Biochemist: A methionine sits in a helix of our target, a gammaproteobacterial glutaredoxin family protein, near an exposed strand. We are aiming a nanobody at it, with both chains numbered sequentially.

Target: MTRRVAKLYVTDDCSLCDIALDMLIRSKVMSGVVLTTVDVALDDDLFTTYGDLIPVLAYAGNTMNWPFTMTDIESFIAQSEKRS

Starting nanobody: QVQLVESGGGLVQTGGSLRLSCAASGRTLDGWPTGWFRQAPGKEREFVSSIKGSGGRSFYANSVKGRFTISRDNAKNTVYLQMNSLKAEDTAVYYCAANPDPNIIIVYGYGPDYWGQGTQVTVSS

Computed backbone of the complex, before any changes:
């Protein structure tokens, strides 16, 4: 893997998504990871898959649904890098 | 295609305030995630604050939360960093940085495609 990219599936006006973003921004394990957001409201398939689950963190082919903590983020990133 | 120019730096005493400006030319920053980084001598460049391209959601490093405020004025094509309750550890060169992709969240390391030249902030006791 030459590029480390994480996606957070969100919608506009999502307070839980804002909380999740703040946690990711403060997480040191995300250092060197490009964080992007994906607005699920703009894609019918994404909305069907994730619309009731957001915020959803995706990395290295794995997903983690809300709720999650700072510790959960650290474990998720570390495990995803081992399995990918 | 875009040039970022910081201003507003200077010498200030502990407890004082400064307002940094990042003026863009060549392209509008409307829709561009934009942020501030700083680098003290002998240290790595670190994230200070950023603002999303739309919606105005702002992010802050823990060391500045509650003291610094980032804001955007699209009419002036400028992003500001209001710095209050300044401390000696805030002494650094402050850099403005931006990326044209509205989905990028500007934090640690990779994110910005464009950087300003920096403005010096010195906080003395």
């Amino acid at each position: 893997m030459t590029r480390r990219v994480a996606k957070l599936y969100v919608t506009d006006d999502c307070s839980l998504c804002d909380i999740a973003l703040d946690m990711l921004i403060r997480s040191k394990v995300m250092s060197g990871v490009v964080l992007t957001t994906v607005d699920v409201a703009l894609d019918d398939d994404l909305f069907t898959t994730y619309g009731d689950l957001i915020p959803v963190l995706a990395y290295a082919g794995n997903t983690m649904n809300w709720p999650f903590t700072m510790t959960d983020i650290e474990s998720f990133i570390a495990q995803s890098e081992k399995r990918s | 295609q875009v040039q970022l120019v910081e201003s507003g730096g200077g010498l200030v005493q502990t407890g004082g305030s400064l307002r940094l400006s990042c003026a863009a030319s060549g392209r509008t920053l409307d829709g561009w995630p934009t942020g501030w980084f700083r680098q003290a001598p002998g240290k790595e460049r670190e994230f200070v604050s950023s603002i999303k391209g739309s919606g105005g959601r702002s992010f802050y490093a823990n060391s500045v939360k509650g003291r610094f405020t980032i804001s955007r004025d699209n009419a002036k094509n400028t992003v500001y960093l209001q710095m209050n309750s300044l401390k000696a550890e805030d002494t650094a060169v402050y850099y403005c940085a931006a990326n044209p992709d509205p989905n990028i969240i500007i934090v640690y390391g990779y994110g910005p495609d464009y950087w300003g030249q920096g403005t010096q902030v010195t906080v003395s006791s």

Structural biologist: Every structure and binding effect here comes from computation, and none from measurement. The starting nanobody, our current lead, has no reliable pose, so its contacts are unknown.

Biochemist: Explain what F59->S in CDR2 with N103->F in CDR3 does to binding.

Structural biologist: It impairs predicted binding. The pose remains uncertain, so I cannot blame either replacement.

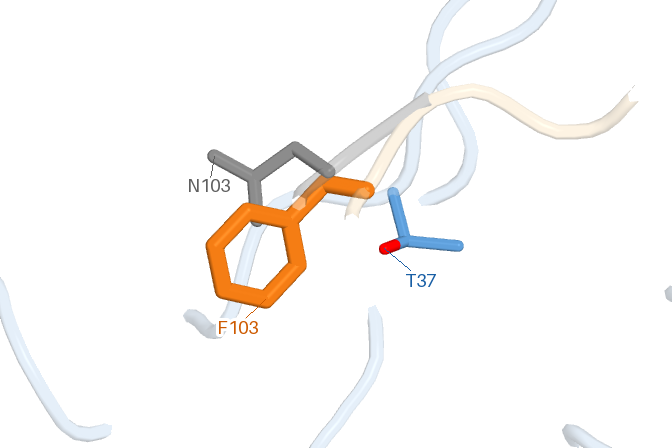
N103->F near target T37, with the old side chain gray, the new one orange and target residues blue. Here and below, any dashes link polar atoms that lie close in one sampled model; the text counts only contacts that most of the models share.

Biochemist: Would you keep or drop G31->I, which adds bulk to CDR1?

Structural biologist: Either way; predicted binding hardly shifts. No clear pose emerges, and the current lead stays.

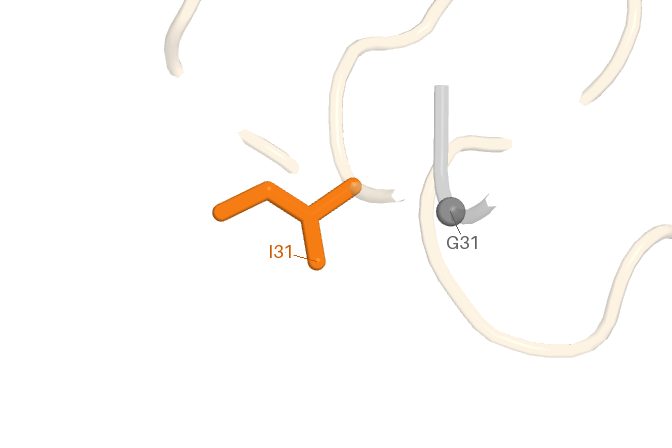
G31->I, with no target residue close enough to draw.

Biochemist: Does R57->N, removing a CDR2 charge, gain or lose affinity?

Structural biologist: Neither; predicted affinity is about the same, and the placement is still unsettled.

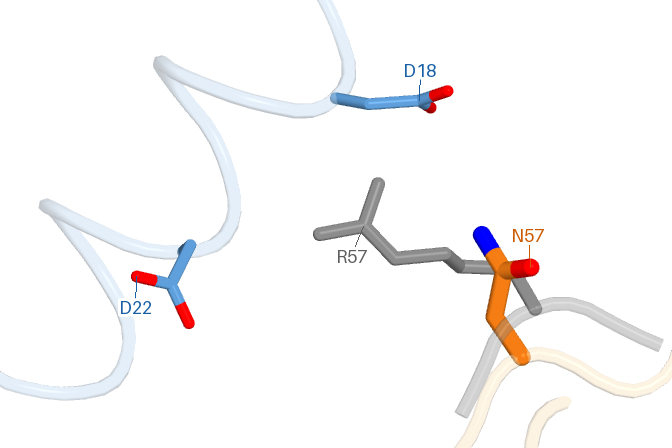
R57->N near target D18 and D22.

Biochemist: Is I105->P, in CDR3, worse than the current lead?

Structural biologist: Yes, it is predicted to be worse. Proline restricts the backbone and lacks an amide hydrogen, but without a trustworthy pose that explanation is a guess.

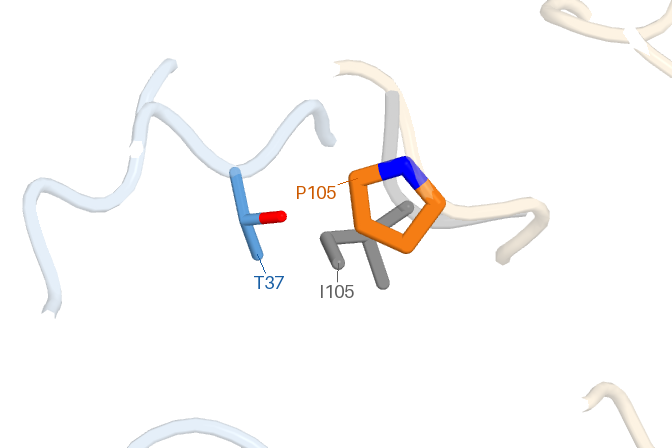
I105->P near target T37, with the old binder laid onto the new pose.

Biochemist: What does the hydrophobic replacement R57->I do?

Structural biologist: It leaves predicted binding essentially unchanged. I57 makes no consistent contact with the target.

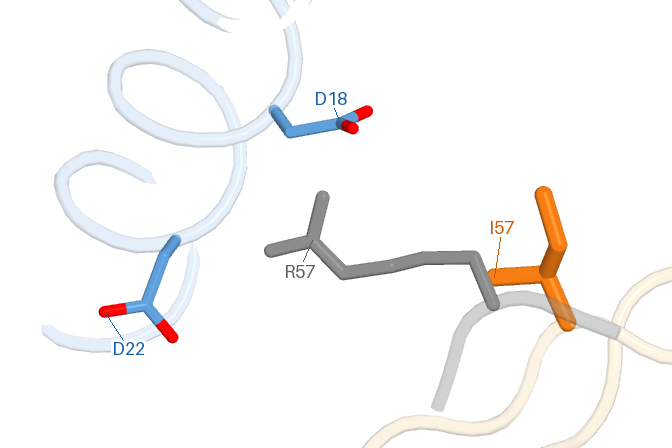
R57->I near target D18 and D22.

Biochemist: Would you keep V107->L with Y110->W, enlarging both CDR3 side chains?

Structural biologist: Drop it; predicted binding suffers. There is no dependable pose to say why.

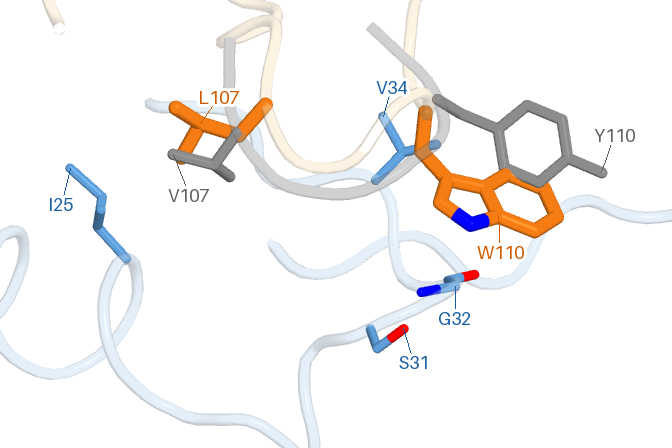
V107->L and Y110->W near target I25, S31, G32 and V34.

Biochemist: Tell me whether F59->Y, adding a hydroxyl, gains or loses affinity.

Structural biologist: Neither, by prediction. The pose is still unresolved, and the starting sequence remains the current lead.

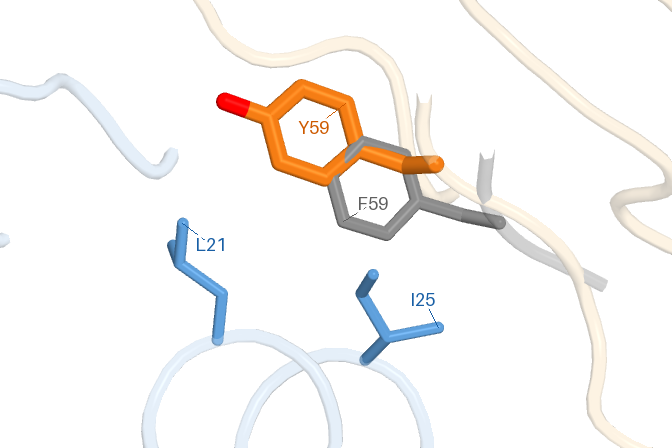
F59->Y near target L21 and I25.

Biochemist: Is V107->F, swapping a small branched side chain for a ring, worse than the current lead?

Structural biologist: No, it is predicted to be better, and becomes the current lead. A defined pose appears, with F107 against the target's I25, M30 and L35. The ring probably spans this hydrophobic patch between helix and strand, anchoring CDR3.

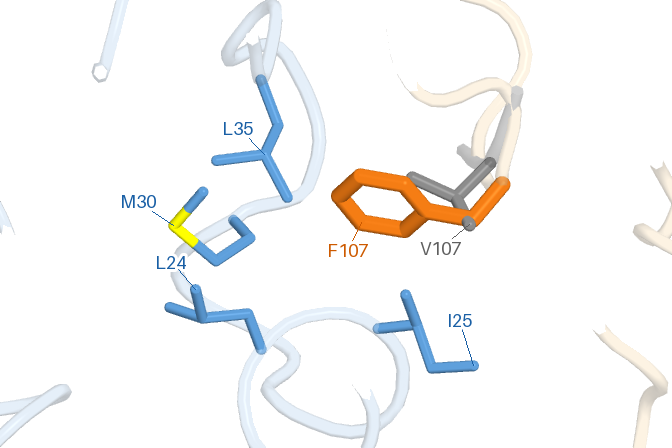
V107->F near target L24, I25, M30 and L35.

Biochemist: Explain what R57->K with Y110->N does.

Structural biologist: In the current lead, R57 forms a salt bridge with target D18, and Y110 rests on target S31 and G32. The pair enhances predicted binding, so both carry forward. K57 lies against D18 without that bridge, N110 touches only G32, and nanobody Y108 loses contact with target I25. These sparser contacts don't explain the gain, and neither replacement can take sole credit.

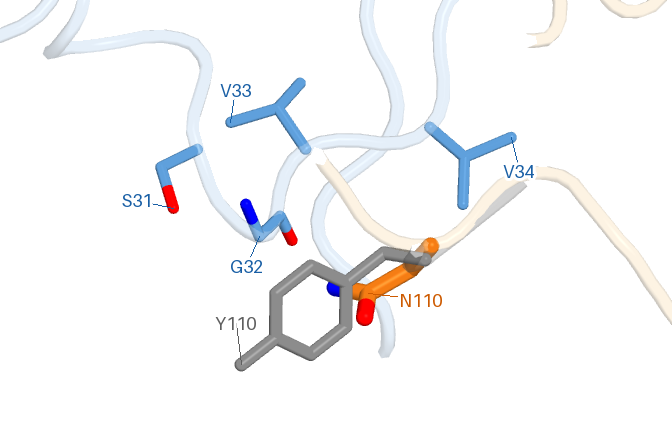
Y110->N near target S31, G32, V33 and V34.

Biochemist: Would you keep or drop I105->T with Y108->T?

Structural biologist: I105 pairs its backbone with target L35 and packs against L35 and T37, while Y108 leans on target S31. Predicted binding barely moves, so the current lead stays. The pose shifts: T105 hydrogen-bonds to target T36 and T37, and T108 to the backbone of target V33. Nanobody F47 takes over from F59 on target I25, N62 switches from target R26 to D22, and K57 gains a salt bridge to target D12. It looks like an even trade.

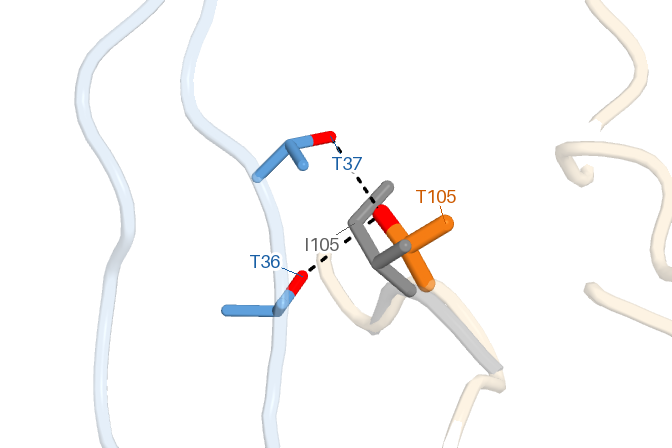
I105->T near target T36 and T37, with the old binder laid onto the new pose.

Biochemist: Does F107->I gain or lose affinity?

Structural biologist: The ring covers target I25, M30 and L35. Replacing it loses a great deal of predicted affinity. I107 keeps I25 and L35 but misses M30, and a new hydrogen bond from N110 to the backbone of target S31 does not compensate. Being hydrophobic seems insufficient here without the ring's reach and shape.

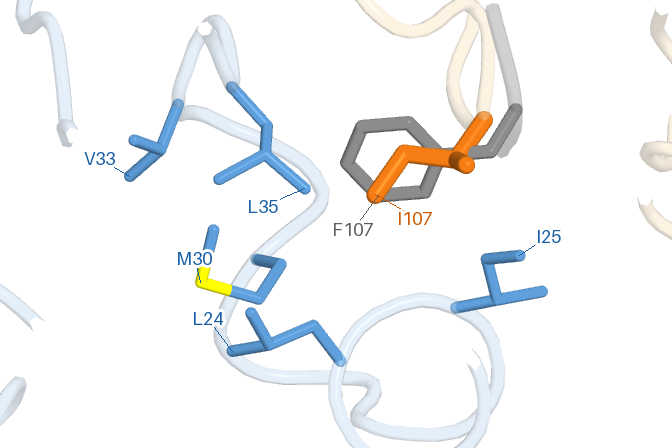
F107->I near target L24, I25, M30, V33 and L35.

Biochemist: Is F107->V with N110->H worse than the current lead?

Structural biologist: F107 sits on that same patch, and N110 on target G32. Yes, the variant is predicted to be far worse. H110 still touches G32, but V107 reaches only I25. Given the isoleucine result, I suspect the missing ring, though histidine may contribute.

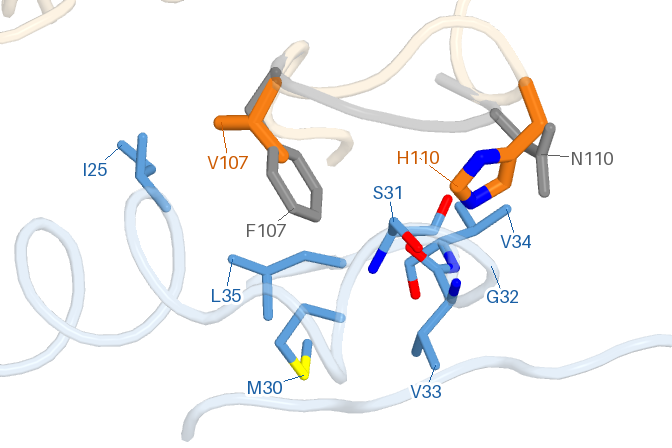
F107->V and N110->H near target I25, M30, S31, G32, V33, V34 and L35.

Biochemist: What does I105->E do to binding?

Structural biologist: I105 lies along the target strand, touching T37 and bonded backbone to backbone with L35. Glutamate severely impairs predicted binding. E105 hydrogen-bonds to T37, but the L35 pairing disappears, F107 leaves target M30, and N62 releases target R26. New contacts from F47 to target I25 and Y108 to target L24 don't make up for that. Since threonine is tolerated in the shifted pose, the likely trouble is a long, charged side chain beside a hydrophobic surface.

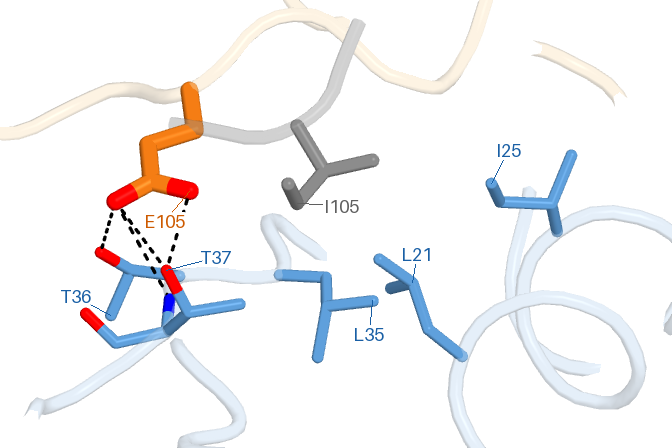
I105->E near target L21, I25, L35, T36 and T37.

Biochemist: Keep or drop N103->A with F107->E?

Structural biologist: N103 makes a backbone hydrogen bond with target T37, and F107 covers the hydrophobic patch. Drop it; predicted binding suffers badly, and the pose becomes unreliable. Burying a carboxylate on that patch should be costly, whereas alanine could in principle keep the backbone bond, but this variant cannot separate their effects.

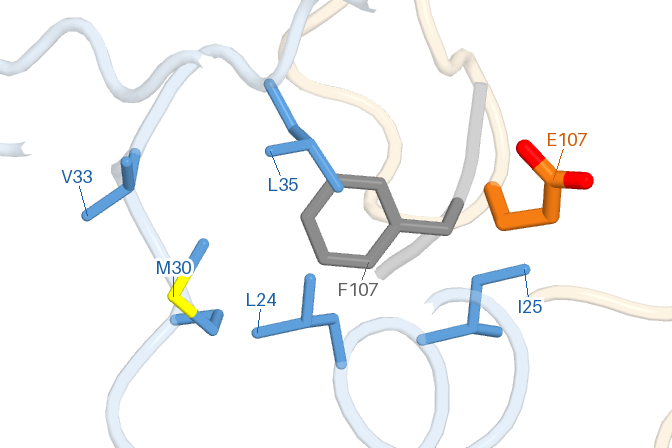
F107->E near target L24, I25, M30, V33 and L35.

Biochemist: Tell me whether Y108->N gains or loses affinity.

Structural biologist: Y108 only rests against target S31. The variant gains substantially in predicted affinity and becomes the current lead. N108 keeps that contact and adds hydrogen bonds to the backbone of target M30, S31 and V33. Its compact amide probably suits the exposed backbone where the helix gives way to a loop. T108, in the earlier pair, bonds only to V33.

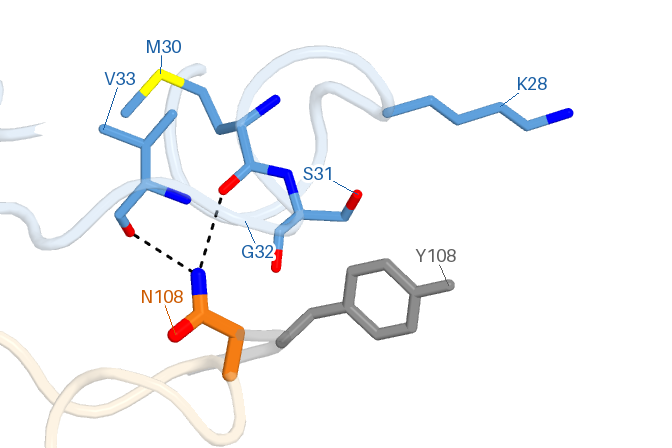
Y108->N near target K28, M30, S31, G32 and V33.

Biochemist: Is K57->H worse than the current lead?

Structural biologist: K57 touches target D18 and now forms a salt bridge with target D22. No, the variant is equivalent by prediction, and lysine stays. H57 keeps the D18 contact and hydrogen-bonds to D22, so a full positive charge appears dispensable.

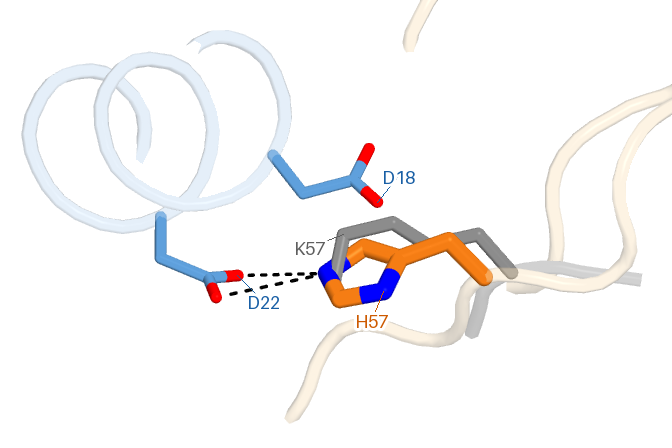
K57->H near target D18 and D22.

Biochemist: Which design is best overall?

Structural biologist: The one carrying R57->K, V107->F, Y108->N and Y110->N. It has a confidently modelled interface and is predicted to bind far better than the start.

Final nanobody: QVQLVESGGGLVQTGGSLRLSCAASGRTLDGWPTGWFRQAPGKEREFVSSIKGSGGKSFYANSVKGRFTISRDNAKNTVYLQMNSLKAEDTAVYYCAANPDPNIIIFNGNGPDYWGQGTQVTVSS

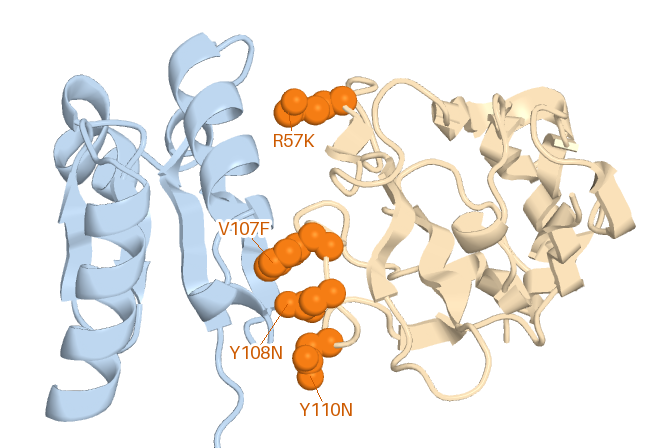
The final complex, with the target pale blue, the nanobody pale orange and side chains differing from the start as orange spheres.

Biochemist: So what does this target want from a binder?

Structural biologist: The predictions favor a CDR3 that covers the hydrophobic patch and pairs with the strand. That means phenylalanine at 107 over target I25, M30 and L35, and asparagine at 108 bonding to the neighboring target backbone. Nanobody N103 and I105 pair with the backbone of target T37 and L35, with I105 also packing on target L21, and I104 on target T36.

Along the target helix, nanobody F59 covers L21 and I25, lysine or histidine at 57 meets D18 and D22, and framework Y60 and N62 hydrogen-bond to R26. Nanobody K65 sits near that like-charged arginine, a possible liability that no variant tests. N110 touches target G32, though its own contribution is unresolved.

The predictions argue against smaller aliphatic side chains at 107, glutamate or proline at 105, and probably any charge on the hydrophobic patch.